Mutating a nanobody against a YCII-related domain

A tryptophan sits in a loop of the target, a YCII-related domain-containing protein from a Verrucomicrobiota bacterium, amid charged and hydrophobic side chains. All structures and binding outcomes here come from computation, not measurement.

Target: MYVLRLVPRLYSDSNWTKEDETVLERHFARFQEATKSGQLILAGRTKEPGDKTFGIAIFEAPDETAARAFMQADPAVAGGLMTAELHPFAVALERKNP

Starting nanobody: QVQLQESGGGLVQAGGSLRLSCTYSGQGSRTRILGWFRQAPGKERETVATIELMIGDTQYADAVKGRFTISRDNAKDTVYLEMNSLKPEDTAVYYCASIRFPSDWGRDGNWGQGTQVTVSS

Co-folded model of the target and the binder:
Amino acid sequence: MYVLRLVPRLYSDSNWTKEDETVLERHFARFQEATKSGQLILAGRTKEPGDKTFGIAIFEAPDETAARAFMQADPAVAGGLMTAELHPFAVALERKNP
Amino acid sequence: QVQLQESGGGLVQAGGSLRLSCTYSGQGSRTRILGWFRQAPGKERETVATIELMIGDTQYADAVKGRFTISRDNAKDTVYLEMNSLKPEDTAVYYCASIRFPSDWGRDGNWGQGTQVTVSS
Repeated sequence: MYVLRLVPRLYSDSNWTKEDETVLERHFARFQEATKSGQLILAGRTKEPGDKTFGIAIFEAPDETAARAFMQADPAVAGGLMTAELHPFAVALERKNP
Repeated sequence: QVQLQESGGGLVQAGGSLRLSCTYSGQGSRTRILGWFRQAPGKERETVATIELMIGDTQYADAVKGRFTISRDNAKDTVYLEMNSLKPEDTAVYYCASIRFPSDWGRDGNWGQGTQVTVSS
């Protein structure tokens, strides 16, 4: 699992550039592909102002090195839109049909 | 900058239905939240419904829950408002608007020109 937060520059809509929005689209597209492959179990975002909102990505990786590489390869992280923090995580419960 | 164009307004009898359309274009338009708002004469503009374009999450004002449905067609760059069981109090100019964060309505939003909906008794 990793937690995503916007960098302070992006708390205001007026500071978003064309490049920032392209990176965000690539970030979401990567999550869509990872969901199709089964690597991404769940991703979501809180409905809060830009300075309080955060995202989560819950995913499978063979080890911590692979998990950190997956997080660091996130276009939003690599492109400097978001900071990310990796947490070891176990899925305790999951509903039968989403 | 996101550009917004509303259509589908008109005159309808109480209990009737209308579908409003909002076409959007411009950079990063799909990374935003689109919403329908309405303003009746002498009243403040109020939220009707919102949709996050990337993820499809929706919210509704209490006054329209169960009667109105917001939806998207990202292939057509269009958001719809299906309005059923219309009442005279739904009479207003309906605006499509775009923002980045849910709390930004009224501050940093881009607005369309509006479309008139009139519900006769």

Numbering runs sequentially along each chain, not by an antibody scheme. Mutations are always in the binder, and each design builds on the running best, initially the starting nanobody.

Q: How does T31S/S103R compare with the running best?

A: It probably underperforms. In CDR1, T31 packs against target L24 and E25, whereas serine hydrogen-bonds to target E21. In CDR3, position 103 goes from grazing target P49 to packing against it and forming a salt bridge with target D51. The new bonds may not repay the lost packing.

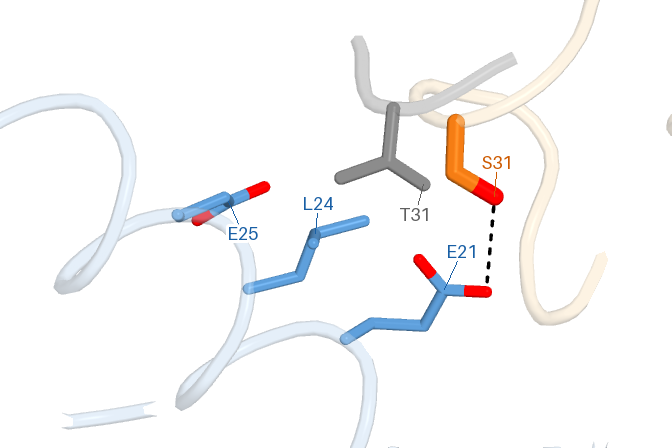
T31S beside target E21, L24 and E25, with the old side chain gray, the new one orange and target residues blue. Throughout, dashed lines are the polar contacts of just the one model drawn; the description keeps to bonds found in a majority of the models.

Q: Would S29G/D57E be a step backward?

A: Yes, predicted binding worsens sharply, and the binder cannot be placed reliably. S29 has no lasting target contact, but D57 in CDR2 forms a salt bridge with target K47. Longer glutamate may fit that pairing poorly, or glycine may loosen CDR1.

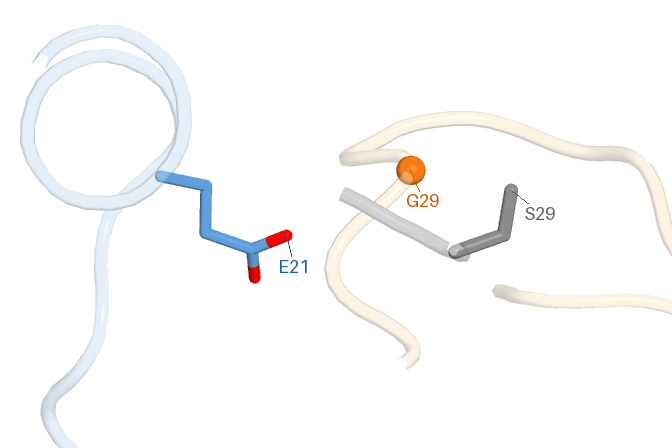
S29G near target E21, with the variant laid onto the earlier pose.

Q: Does R32D/P102K favor or disfavor binding?

A: It is predicted to disfavor binding strongly, leaving no dependable pose. R32 in CDR1 pairs with target D13, which aspartate would be expected to repel. Lysine also adds charge in CDR3, where P102 only brushes target E48. Either could be responsible.

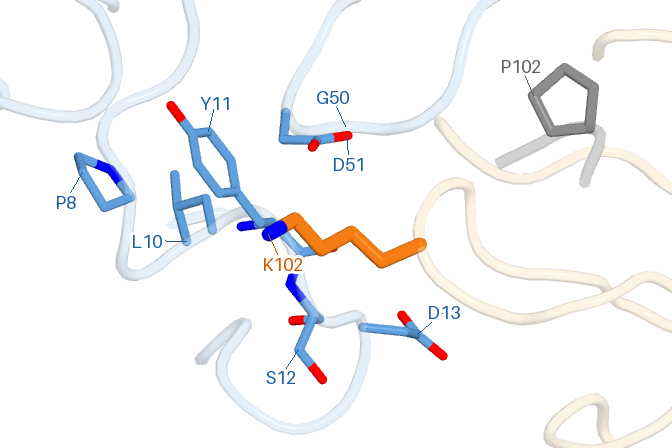
P102K laid onto the earlier pose, amid target P8, L10, Y11, S12, D13, G50 and D51.

Q: Is R107K/G109A expected to keep, gain or lose binding?

A: It is likely to lose a great deal, and its placement becomes uncertain. Neither original CDR3 residue holds a contact with the target, so contacts offer no explanation. The loop's shape may depend on them.

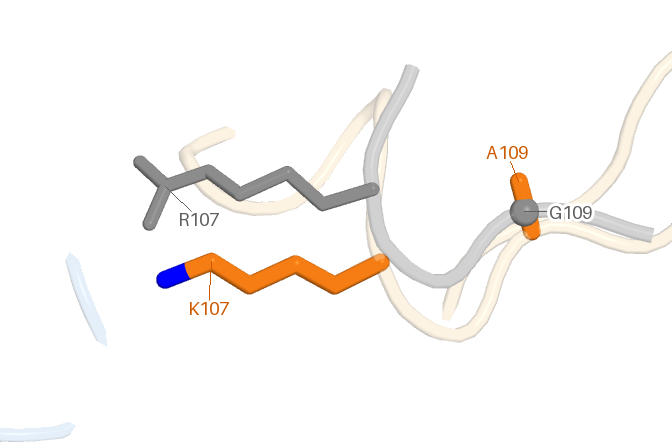
R107K/G109A laid onto the earlier pose, with no target residue close enough to draw.

Q: Would you expect I99R/P102Y to help the binder engage?

A: Yes, it should help, and it becomes the running best. Position 99 stays clear of the target. Where proline made little contact, Y102 packs against target L6, L10, Y11 and G50, and hydrogen-bonds to target D13, W16 and the L10 backbone. The pose shifts: binder F101 trades target G50 for R45, and binder R32 loses its salt bridge. A large ring with a polar tip plausibly suits this pocket, though I99R may contribute indirectly.

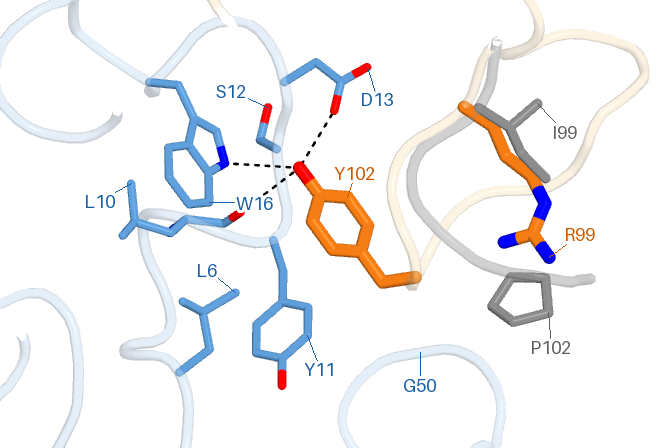
I99R/P102Y among target L6, L10, Y11, S12, D13, W16 and G50, with the old binder laid onto the new pose.

Q: Is Q27Y/Q59R better, worse or equivalent?

A: Worse, by prediction. Tyrosine in CDR1 still packs against target K18 but loses glutamine's hydrogen bond to the target W16 backbone. In CDR2, Q59 skims target K47, and arginine brings a like charge close to it. Both changes could cost something.

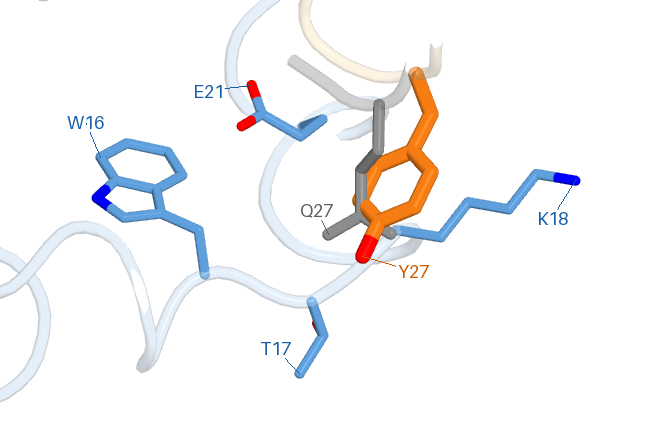
Q27Y beside target W16, T17, K18 and E21.

Q: How does E52Q/S103H fare against the running best?

A: It probably falls far short. Neutralizing E52 in CDR2 removes its salt bridge with target R45, leaving a glancing contact with target F28. H103 packs against target D13, which serine only grazed, and bonds to the target L10 backbone. However, the pose moves and binder D57 loses target K47, suggesting that the CDR2 charge pairs help seat the binder.

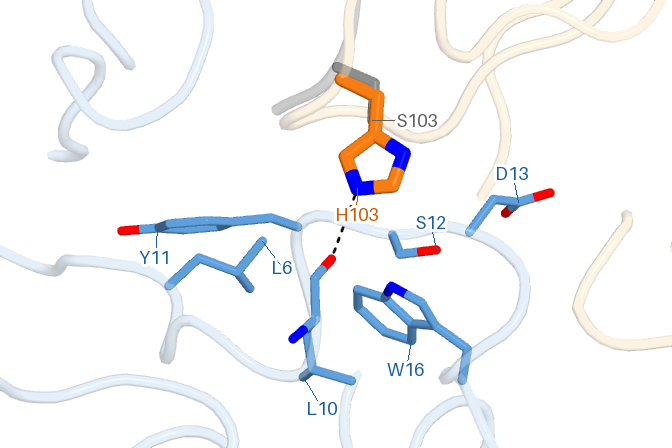
S103H near target L6, L10, Y11, S12, D13 and W16, with the old binder laid onto the new pose.

Q: Would T31L/Q59Y set the binder back?

A: Yes, predicted binding drops steeply. In the current pose, T31 hydrogen-bonds to target E21 and packs against target L24. Leucine packs against both but cannot make that bond. Y59 loses the light touch on target K47, and binder F101 leaves target L6. Position 31 may need a polar group.

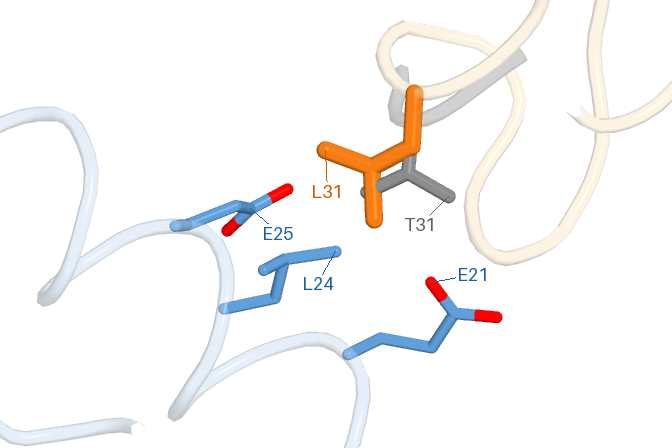
T31L beside target E21, L24 and E25.

Q: Is R32V/R100G favorable for binding?

A: It is computed to be highly unfavorable. Position 32 has no stable contact before or after. R100 in CDR3 forms salt bridges with target D13 and E21 and packs against target D13 and W16, whereas glycine offers only a backbone hydrogen bond to D13. The pose shifts, and binder Y102 loses target L10. Removing R100 is the likelier cause.

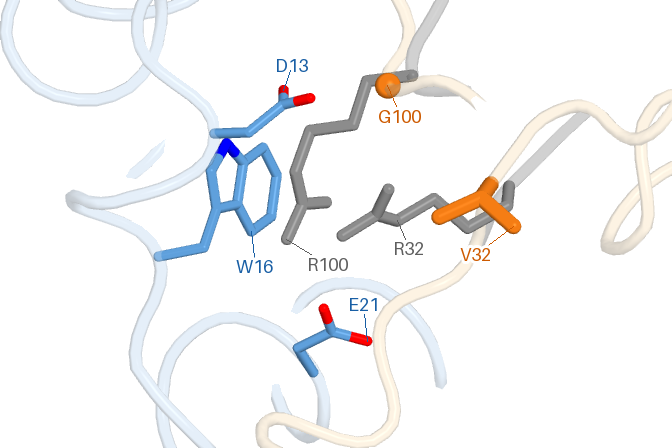
R32V/R100G with target D13, W16 and E21.

Q: Should R100K/S103G keep, gain or lose binding?

A: A large loss is likely. Lysine retains the packing and the bridge to target E21, but not the bridge to target D13. G103 gives up serine's slight contact with D13, and binder Y102 slips off target L10 and G50. Arginine's broad charged tip may span both acids as lysine cannot, though glycine could also loosen the loop.

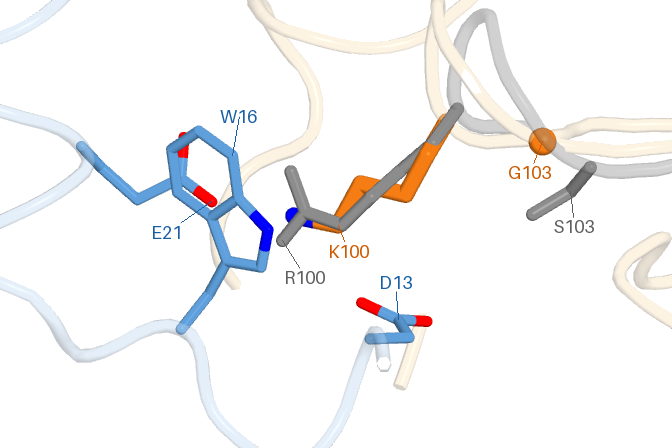
R100K/S103G with target D13, W16 and E21.

Q: Would R30H/R100F help engagement?

A: No, it should hinder it greatly. In CDR1, H30 packs against and hydrogen-bonds to target E25, which arginine hardly reached. F100 packs against target S12, D13 and W16 but forms no salt bridges. The pose changes, and binder T31 loses its bond to target E21. Packing seems a poor substitute for charge here.

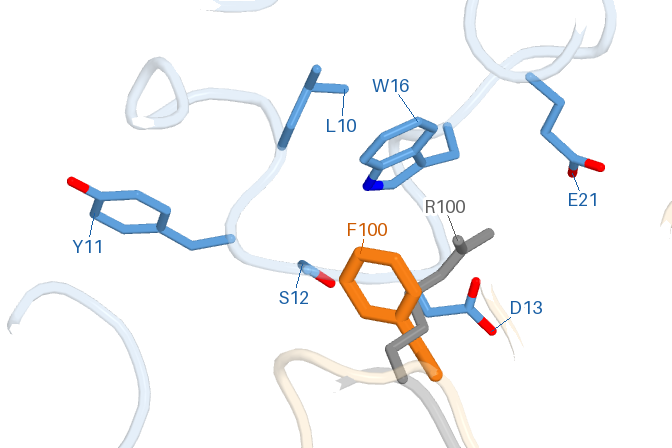
R100F among target L10, Y11, S12, D13, W16 and E21.

Q: Does T31N/M54L make a better, worse or equivalent binder?

A: A better one in the model, and it is carried forward. Like threonine, N31 bonds to target E21 and packs against target L24. Like methionine, L54 in CDR2 packs against target L24 and F28. Binder R32 regains target D13, while binder Y102 loses its bond to that residue. Such similar contacts do not readily explain the gain.

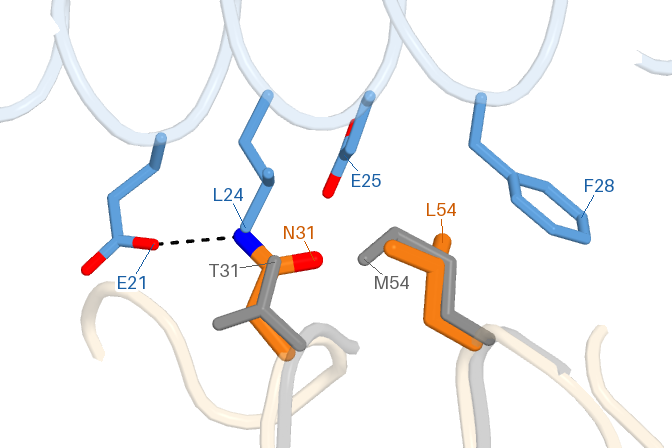
T31N/M54L beside target E21, L24, E25 and F28.

Q: How does L54M/Q59V measure up?

A: It probably outperforms the running best, which it replaces. Restored methionine covers target L24 and F28 as leucine did, and valine skims target K47 as glutamine did. The contacts do not reveal which mutation helps.

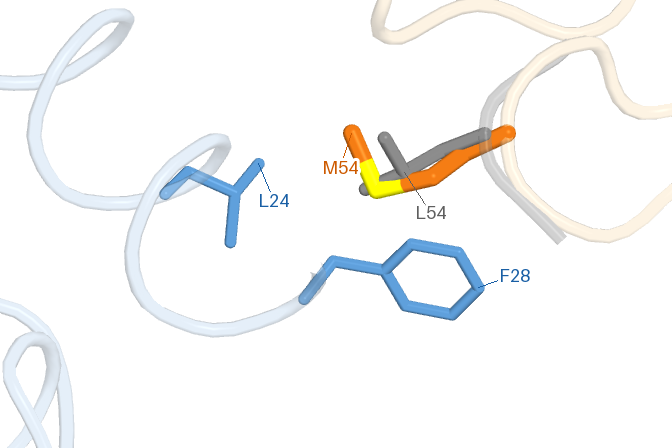
L54M against target L24 and F28.

Q: Would M54L/Y102F be a step backward?

A: Yes, predicted binding worsens. L54 keeps target F28 but loses target L24. F102 preserves tyrosine's packing but, lacking the hydroxyl, loses the hydrogen bonds to target W16 and the L10 backbone. Either loss could matter.

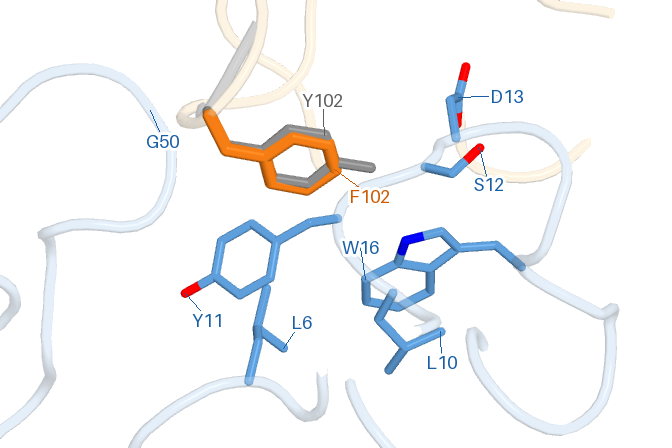
Y102F among target L6, L10, Y11, S12, D13, W16 and G50.

Q: Does N31Q/Y102F favor or disfavor binding?

A: It is predicted to disfavor binding heavily. Longer Q31 keeps asparagine's contacts and adds packing and a backbone bond at target E21, but binder M54 loses target L24. F102 again lacks the hydroxyl's bonds, and trades packing on target L10 for W16. Its new backbone bond with target G50 apparently does not compensate.

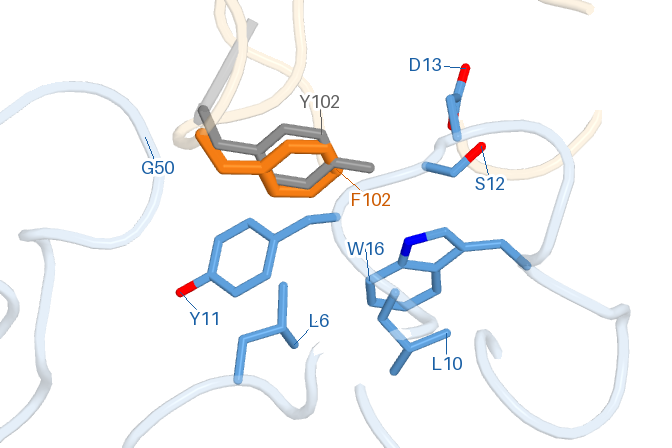
Y102F, from N31Q/Y102F, with target L6, L10, Y11, S12, D13, W16 and G50.

Q: Is N31T/Y102F expected to keep, gain or lose binding?

A: It is likely to lose a lot. T31 keeps asparagine's contacts and adds packing on target E25. F102 gains packing on target W16 and a backbone bond with target G50, but loses the hydroxyl's bonds and its packing on target L10 and G50. Y102F fares poorly with each partner mutation, implicating the hydroxyl, although it is never tested alone.

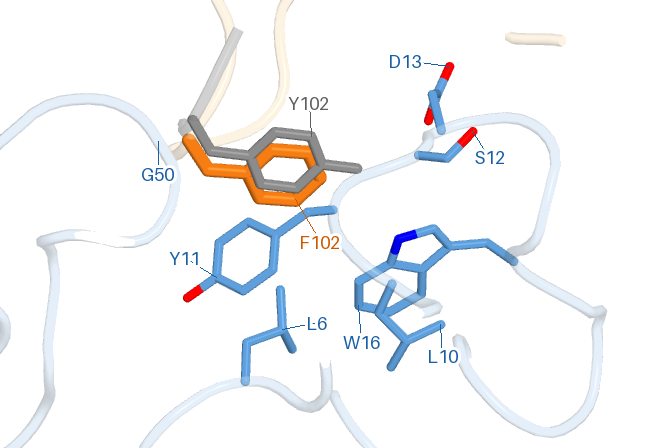
Y102F, from N31T/Y102F, with target L6, L10, Y11, S12, D13, W16 and G50.

Q: Would you expect G28I/R100Y to help?

A: No, it should hinder engagement severely. I28 in CDR1 loses glycine's faint contact with target E21. Y100 packs against target D13, W16 and E21 and hydrogen-bonds to both acids, but arginine's salt bridges are gone. The pose shifts, pulling binder Q27 off the target and breaking binder N31's bond to E21. Neutral bonds seemingly cannot replace those bridges.

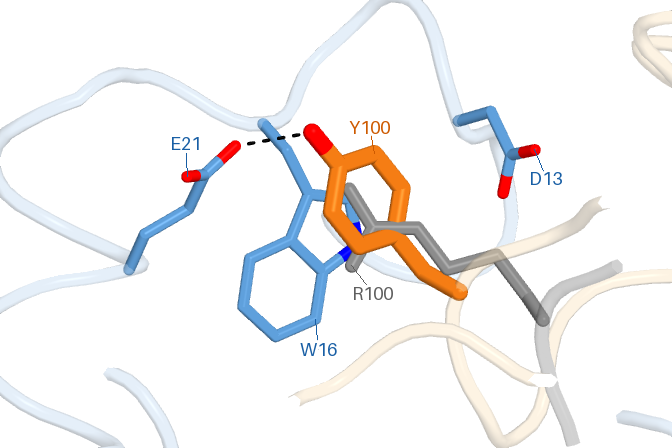
R100Y beside target D13, W16 and E21.

The best design overall carries T31N/Q59V/I99R/P102Y. It is predicted to bind far better than the start, with a confidently modelled interface.

Final nanobody: QVQLQESGGGLVQAGGSLRLSCTYSGQGSRNRILGWFRQAPGKERETVATIELMIGDTVYADAVKGRFTISRDNAKDTVYLEMNSLKPEDTAVYYCASRRFYSDWGRDGNWGQGTQVTVSS

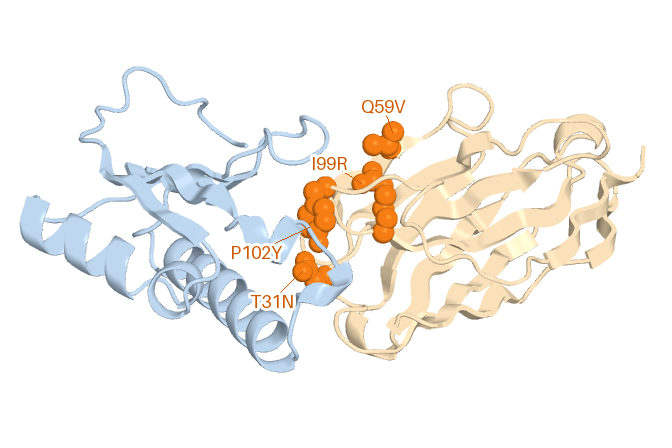
The final complex, with the target pale blue, the binder pale orange and side chains that differ from the start as orange spheres.

Because mutations come in pairs, individual preferences remain inferences. In CDR3, the predictions favor arginine at 100, bridging target D13 and E21 beside W16, and tyrosine at 102, packing among target L6, L10, Y11 and G50 with its hydroxyl bonded. Between them, aromatic F101 rests on target L6 and R45.

In CDR2, they favor acids at 52 and 57 facing target R45 and K47, with hydrophobic M54 and I55 over target F28. In CDR1, they favor glutamine at 27 near target W16 and K18, a compact polar residue such as asparagine at 31 for target E21, and arginine at 32 for target D13.

The predictions argue against replacing R100, removing the Y102 hydroxyl, disturbing the CDR2 acids or placing like charges together. Even mild changes to CDR3 residues that do not touch the target call for caution.